Researcher: The target is a translation elongation factor EFTu/EF1A C-terminal domain-containing protein from Micrococcales. Its strands and loops mix charged side chains with greasy ones, so a binder has to cover hydrophobic patches without leaving buried charges unpaired. We start from a nanobody, and both chains are numbered sequentially.

Target: MAFGPRDARIRFLTAHEGGRETTPVSGVRSQIELGDFQTSCIVESADGRAELPLGQNVEVQITVLFEEWAGAAFMEAQNVRLYEGAKLVATGTFLDVQSRRADGPSATR

Starting nanobody: QVQLQESGGGLVQAGGSLRLSCAASGSVISTSRTTWYRQAPGKQREWVATMFIIGLTIYASSVEGRFTLSRDNAKNTVYLQMNSLKPEDTAVYYCNLFYNRKDYWGQGTQVTVSS

Predicted starting complex, target first:
Amino acid sequence: MAFGPRDARIRFLTAHEGGRETTPVSGVRSQIELGDFQTSCIVESADGRAELPLGQNVEVQITVLFEEWAGAAFMEAQNVRLYEGAKLVATGTFLDVQSRRADGPSATR
Amino acid sequence: QVQLQESGGGLVQAGGSLRLSCAASGSVISTSRTTWYRQAPGKQREWVATMFIIGLTIYASSVEGRFTLSRDNAKNTVYLQMNSLKPEDTAVYYCNLFYNRKDYWGQGTQVTVSS
């Protein structure tokens, strides 16, 4: 089961900030904080980039994997906090707060 | 810019197999999320399967174990292998590609599974 994708603007922390040592690729797997728990997600560039630069705001789409009961929390979330293990690797905000339903895309956009 | 063409649909007996193709114009499949949807007459469009950019695939519970996504980046094509087909799989199948802030859609290919 998957929820999303949701549009977000996030910033990956630099190594000096305690984040990743290397630039993640589009499609990187991470853990998103949803209240008191974390769940797996996929982070993909919204603009066709192959990589998600550290230290700068990037637009992405986030999809939560495998957690049926986490779906409501994900669809209501306003902030993004991503982890790899215990390490906080990215922060940001969702861009689609007013249209957060887990609908498939329409035939037209 | 990007154009998608589905193919491979047709009429098949229950228990049979089909392979759908979604061919893209240009070298975009390796940097795009690809999703299959289907829509039966009188029903809402439903999600079938997704291939993320890194190659991870996920499936709707109704098709998991029977359908398999694959891609050929050199041919700019994603495939949906459909095995053990059932009459309830009858629908128009649509390929969606998300690339560079836009969704692209094919025209659809009809799959009809007779009992």

Modeller: Every structure and outcome here comes from computer models of the complex, not from measurement. Each mutant is compared with the working design, the best one so far.

Researcher: Take Arg33→Lys in the nanobody's CDR1. The arginine forms a salt bridge with target Glu44, hydrogen-bonds to Gln61 and lies against Pro5.

Modeller: The mutant ranks far lower, with no reliable pose, and is dropped. Lysine keeps the charge, so arginine's reach and flat, multi-donor tip probably matter.

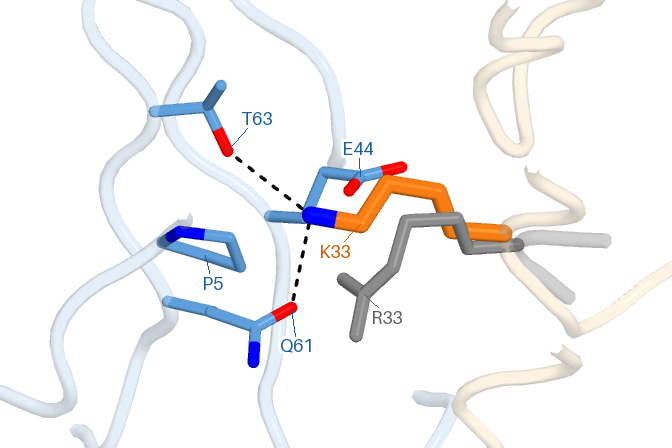
Arg33→Lys beside target Pro5, Glu44, Gln61 and Thr63, with the old side chain gray, the new one orange and target residues blue. Here and below, any dashes link polar atoms that lie close in one sampled model; the description keeps to bonds found in a majority of the models.

Researcher: What about Asn100→Leu with Arg101→Gly in CDR3? Asn100 touches target Asp47. Arg101 has salt bridges to target Asp47 and Glu59 and a backbone hydrogen bond to Ala46.

Modeller: Predicted binding is stronger, and this becomes the working design. The pose shifts: Leu100 lies along target Gly48, Arg49 and Ala50, with a backbone hydrogen bond to Gly48, while Gly101 only grazes Ser45 and Ala46. Closer backbone pairing may outweigh the lost salt bridges, though this mutant cannot separate the two edits.

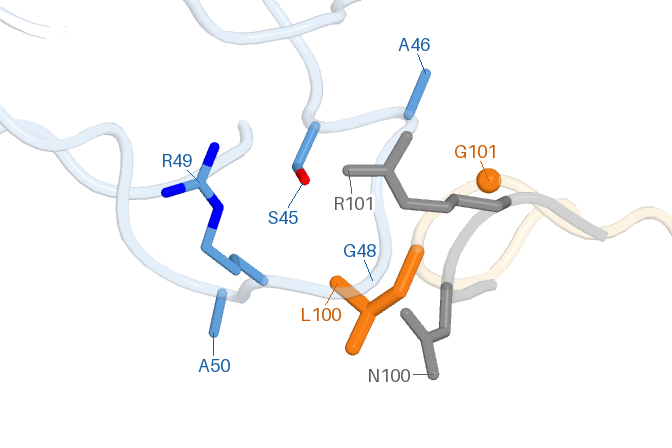
Asn100→Leu and Arg101→Gly near target Ser45, Ala46 and Gly48 to Ala50, with the old binder laid onto the new pose.

Researcher: And Ile58→Val with Leu100→Trp? Ile58, in CDR2, touches target Ala2, and Leu100 holds the Gly48 loop.

Modeller: The calculation strongly disfavors the pair and finds no convincing pose. Tryptophan may be too bulky for that loop, or valine too short to keep its contact.

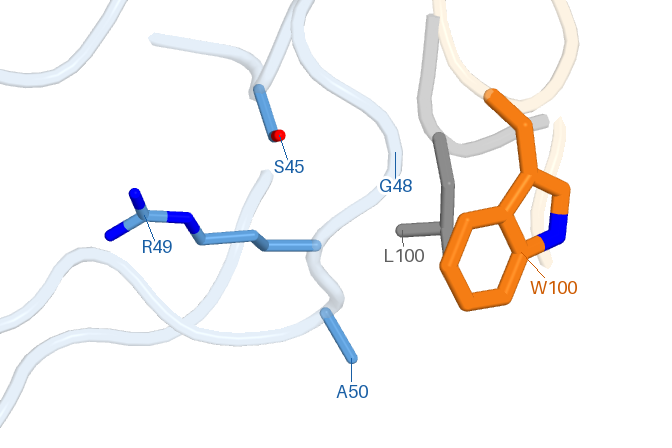
Leu100→Trp near target Ser45, Gly48, Arg49 and Ala50.

Researcher: Phe98 in CDR3 rests against target Ala46 and Gln61. How does Phe98→Tyr fare?

Modeller: It is far less likely to bind, by the model, and its placement is uncertain. The only addition is a hydroxyl, which suggests a tight spot with no suitable polar partner.

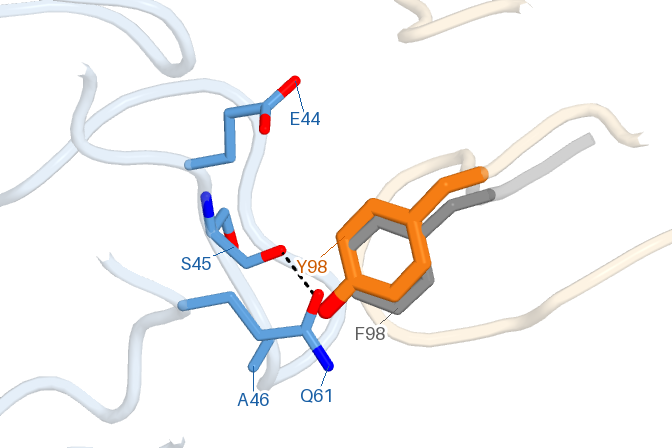
Phe98→Tyr beside target Glu44, Ser45, Ala46 and Gln61.

Researcher: Consider Thr50→Glu in CDR2 with Asp103→Asn in CDR3. Neither original residue has a steady target contact.

Modeller: This mutant underperforms badly in silico, without a dependable pose. The contacts don't explain it, although a new carboxylate might be repelled by target Glu44.

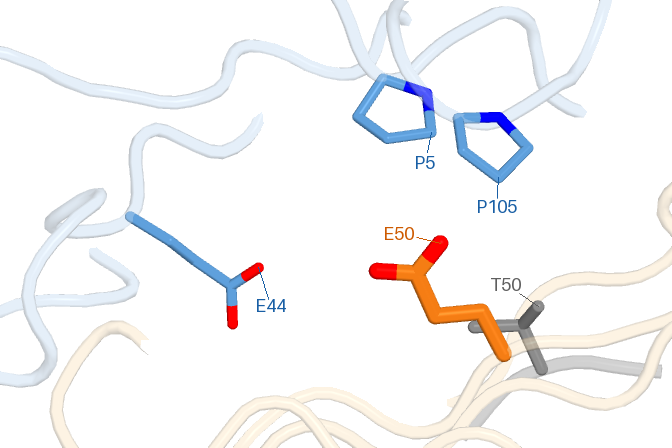
Thr50→Glu with target Pro5, Glu44 and Pro105.

Researcher: Ile54 in CDR2 only brushes target Gly27, Arg29 and Ile42. What does Ile54→Arg do?

Modeller: Predicted binding is much weaker, and no clear pose emerges. Placing a positive charge near target Arg29 is a likely cause.

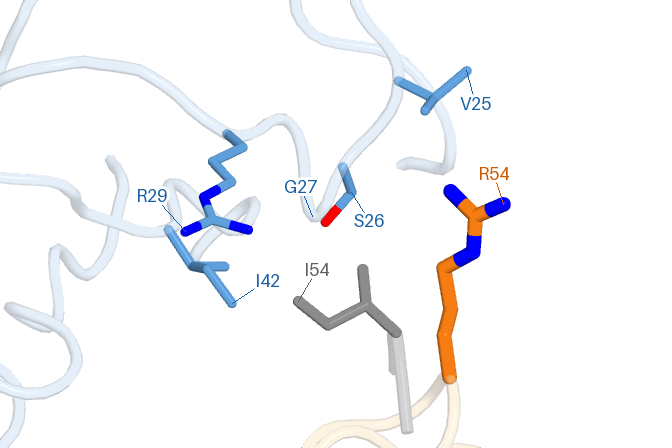
Ile54→Arg near target Val25, Ser26, Gly27, Arg29 and Ile42.

Researcher: And Ile54→Asp at that same lightly touching position, with Tyr59→Ser? Tyr59, also in CDR2, has no steady contact.

Modeller: The pair ranks higher and becomes the working design. Asp54 forms a salt bridge with target Arg29, while Ser59 stays out of contact. The pose shifts, bringing binder Arg33, Thr35 and Trp47 against target Phe3. Charge pairing would fit both substitutions at 54, but Ser59 may contribute too.

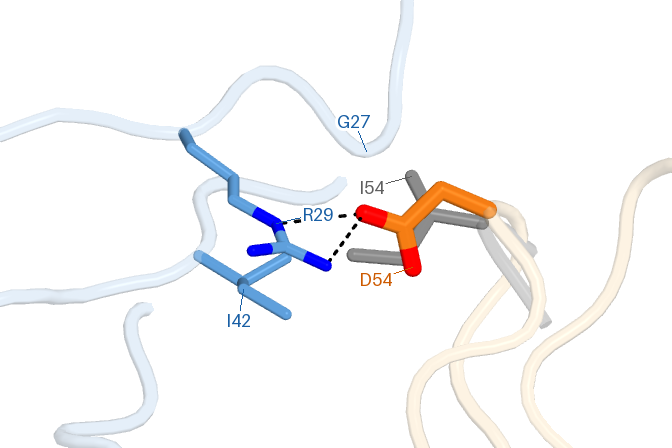
Ile54→Asp near target Gly27, Arg29 and Ile42.

Researcher: What of Ile53→Ser with Asp103→Gln? Ile53, in CDR2, covers target Ser26 and Gly27, and binder Asp103 skims target Ala102 and Thr108.

Modeller: They rank far below the working design. Ser53 hardly reaches its neighbours, and Gln103 has no steady partner. Binder Arg33 and Thr35 also lose target Phe3. Serine may be too small to support this edge, though the other edit could share the blame.

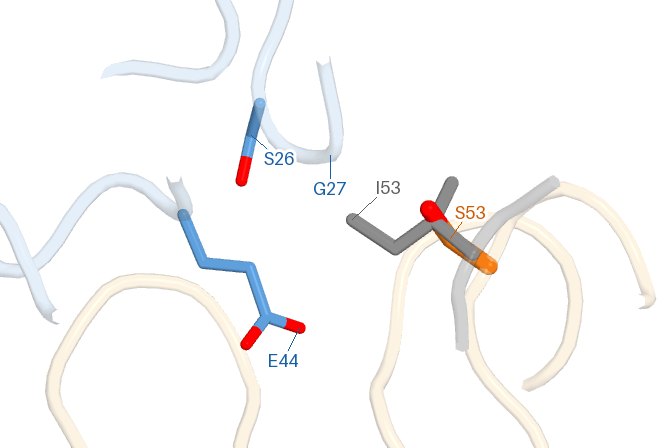
Ile53→Ser near target Ser26, Gly27 and Glu44.

Researcher: Take Thr35→Leu in CDR1 with Leu100→Ile. Thr35 touches target Phe3, and Leu100 contacts and hydrogen-bonds to target Gly48.

Modeller: By the model, this mutant is much less likely to bind, and it has no trustworthy pose. Leucine could crowd Phe3, or isoleucine's branch next to the backbone could disturb the pairing with Gly48.

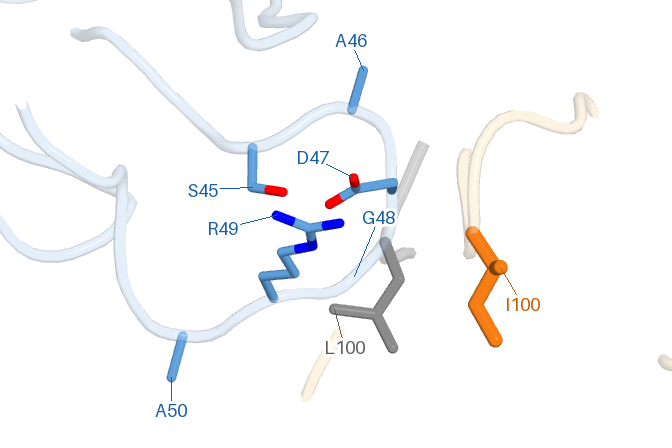
Leu100→Ile along target Ser45 to Ala50.

Researcher: How about Phe98→Tyr with Gly101→Arg? Phe98 still meets target Ala46 and Gln61, and Gly101 lightly touches Ser45, Ala46 and Arg109.

Modeller: The combination is heavily disfavored by the calculation, with no settled pose. Tyr98 alone was very costly earlier, so this says little about restoring the arginine.

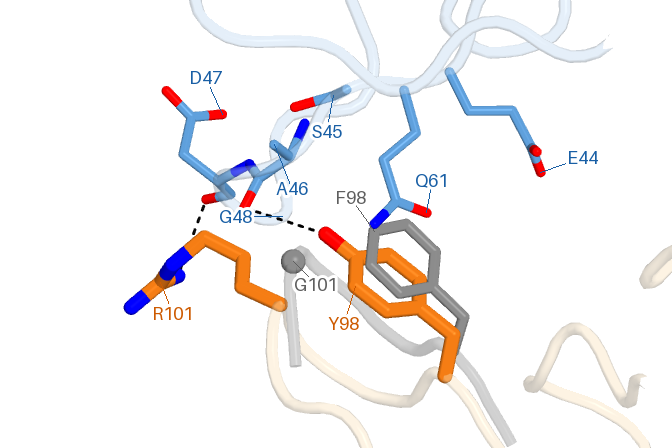
Phe98→Tyr and Gly101→Arg beside target Glu44 to Gly48 and Gln61.

Researcher: What does Leu100→Asn do alone? It returns the starting residue to the position paired with target Gly48.

Modeller: Predicted binding is weaker. Asn100 still touches Gly48 but lacks the backbone hydrogen bond, and binder Ile53 loses target Ser26 and Gly27. This isolates a benefit of leucine, which perhaps seats the loop so that the backbones can pair.

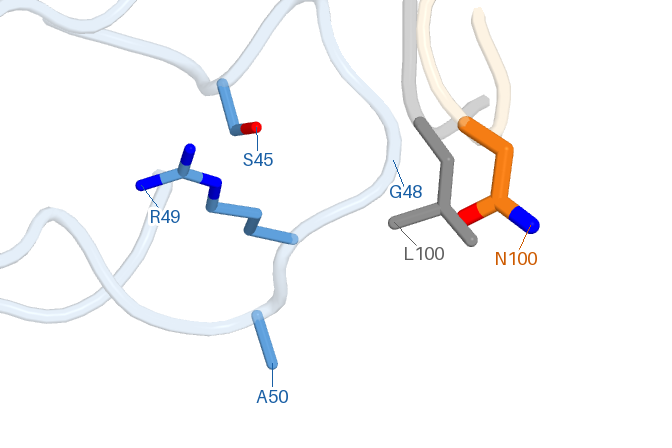
Leu100→Asn near target Ser45, Gly48, Arg49 and Ala50.

Researcher: And Leu100→Asn, at that Gly48 contact, together with Leu56→Ile? Leu56, in CDR2, lies against target Arg29 and Leu65.

Modeller: It also underperforms in silico. Ile56 keeps Arg29 but loses Leu65, and the Gly48 hydrogen bond and Ile53 contacts disappear again. Asn100 could account for the decline, so the effect of Ile56 is unclear.

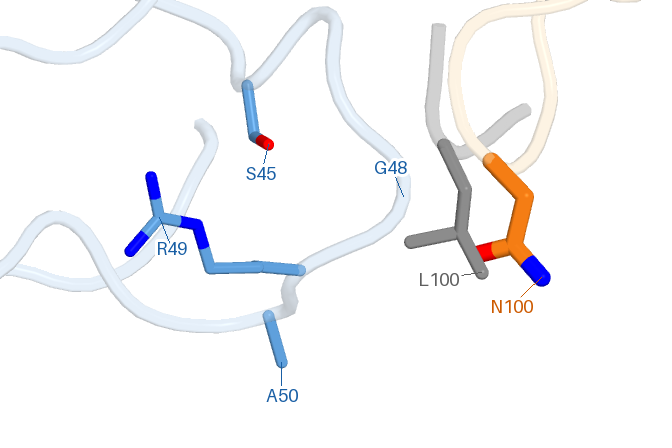
Leu100→Asn with target Ser45, Gly48, Arg49 and Ala50.

Researcher: Consider Phe98→Arg with Asp103→Asn. The ring sits on target Ala46 and Gln61, while the aspartate grazes target Ala102 and Thr108.

Modeller: The mutant ranks much lower. Arg98 hydrogen-bonds to target Gln61 and the Ala46 backbone, and binder Asn103 brushes the target's Asp103. But the pose shifts, and binder Arg33 loses its close fit against target Phe3 and Glu44. The new hydrogen bonds apparently don't repay that disruption. As with tyrosine, polarity at 98 may be the trouble, though Asn103 is not ruled out.

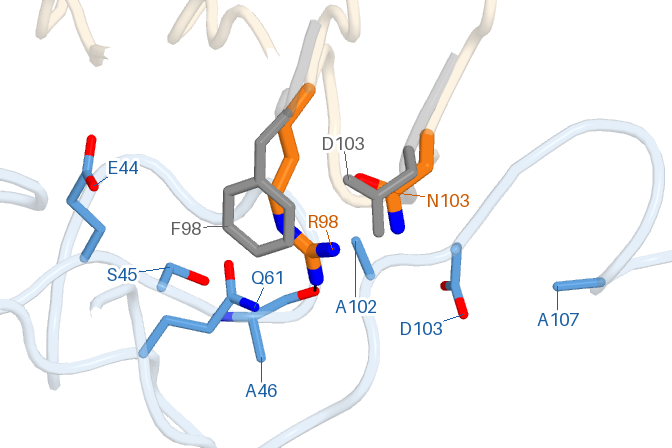
Phe98→Arg and Asp103→Asn near target Glu44, Ala46, Gln61, Ala102 and Asp103.

Researcher: What about Arg33→Tyr with Asp103→Glu? Arg33 now touches target Phe3 and Pro5 besides bonding to Glu44 and Gln61. Binder Asp103 has only its glancing contacts.

Modeller: Predicted binding is far weaker, and the model cannot place the nanobody with confidence. Tyrosine cannot form the Glu44 salt bridge, a plausible cause, but Glu103 is untested alone.

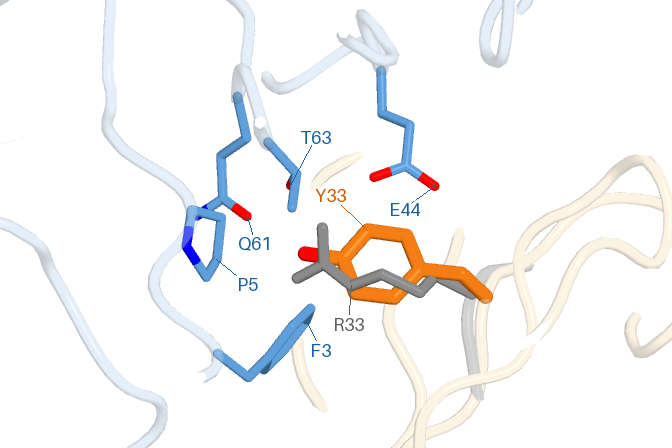
Arg33→Tyr near target Phe3, Pro5, Glu44, Gln61 and Thr63, with the mutant laid onto the earlier design's pose.

Researcher: And Arg33→Gln with Phe52→Gln? Arg33 has those same partners, and Phe52, in CDR2, contacts target Phe3, Ile42, Thr63 and Leu65.

Modeller: The calculation disfavors this by a wide margin and gives no credible pose. The pair removes both the charge facing Glu44 and the ring covering a largely hydrophobic patch, and either loss might suffice.

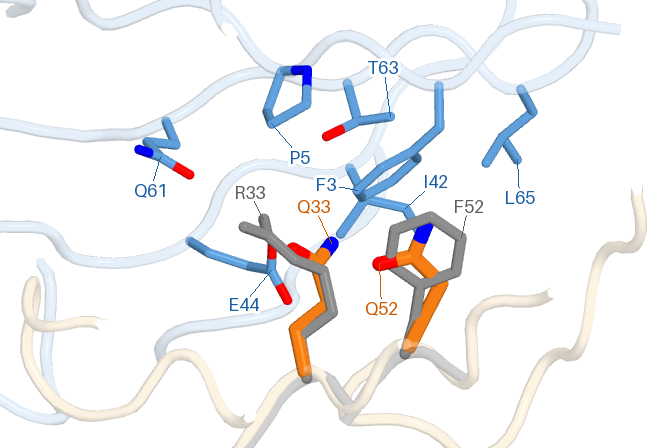
Arg33→Gln and Phe52→Gln near target Phe3, Ile42, Glu44, Gln61, Thr63 and Leu65, with the mutant laid onto the earlier design's pose.

Researcher: How does Thr35→Met fare, given the threonine's contact with target Phe3?

Modeller: It is far less likely to bind, by the model. The pose shifts, Met35 only skims target Met1 and Pro5, and binder Arg33, Thr50 and Phe52 all lose Phe3. A larger side chain probably takes the space that ring needs, which would also fit the Leu35 mutant.

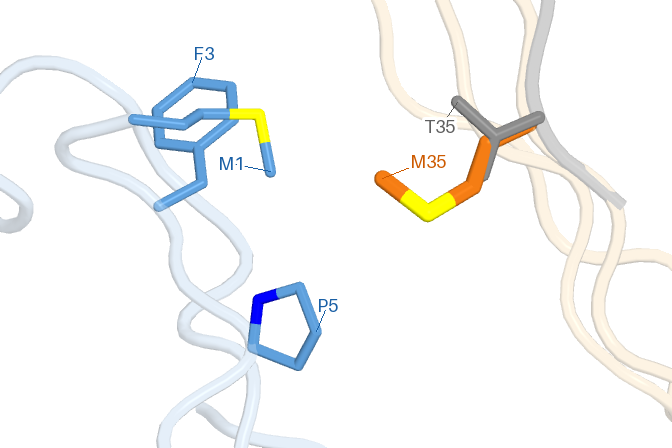
Thr35→Met near target Met1, Phe3 and Pro5.

Researcher: What about Tyr99→Asn in CDR3? The tyrosine has no steady target contact.

Modeller: It outperforms the working design in silico and is kept. Asn99 has no steady contact either. Binder Leu100 gains target Arg49, while Ile53 loses Gly27. The contacts give no clear explanation, though the loop's shape may change.

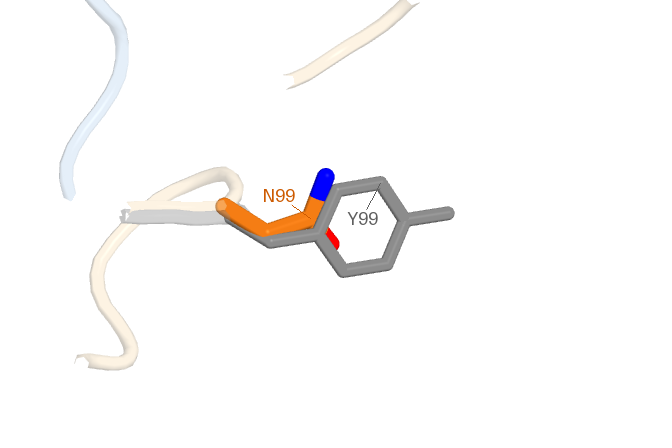
Tyr99→Asn, with no target residue close enough to be drawn.

Researcher: Which design is best overall?

Modeller: That one, which ranks far above the start and has a confidently predicted interface. It carries Ile54→Asp, Tyr59→Ser, Tyr99→Asn, Asn100→Leu and Arg101→Gly.

Final nanobody: QVQLQESGGGLVQAGGSLRLSCAASGSVISTSRTTWYRQAPGKQREWVATMFIDGLTISASSVEGRFTLSRDNAKNTVYLQMNSLKPEDTAVYYCNLFNLGKDYWGQGTQVTVSS

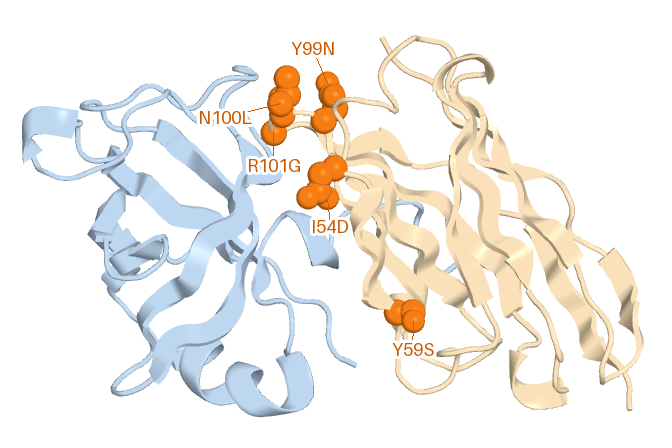
The whole final complex, with the target pale blue, the binder pale orange and side chains that differ from the start as orange spheres.

Researcher: So what does this target want from a binder?

Modeller: The predictions favor arginine at binder position 33, facing target Glu44 and Gln61, and an acid at 54, facing Arg29. Target Phe3 is cradled by binder Arg33, Thr35, Trp47, Thr50, Phe52 and Ile58, with 35 best kept small. Hydrophobic side chains suit 52, 53 and 56, which between them cover target Ser26, Ile42 and Leu65. In CDR3, the models prefer phenylalanine at 98 and leucine at 100. Leu100 and Gly101 pair their backbones with target Gly48 and Ser45, while framework Gln39, Arg45 and Trp105 meet the target's tail.

The predictions argue against lysine at 33, a positive charge at 54, extra bulk at 35, polar groups at 98 and asparagine at 100. Even conservative edits can be very costly here, and new hydrogen bonds may not help if the rest of the interface loosens.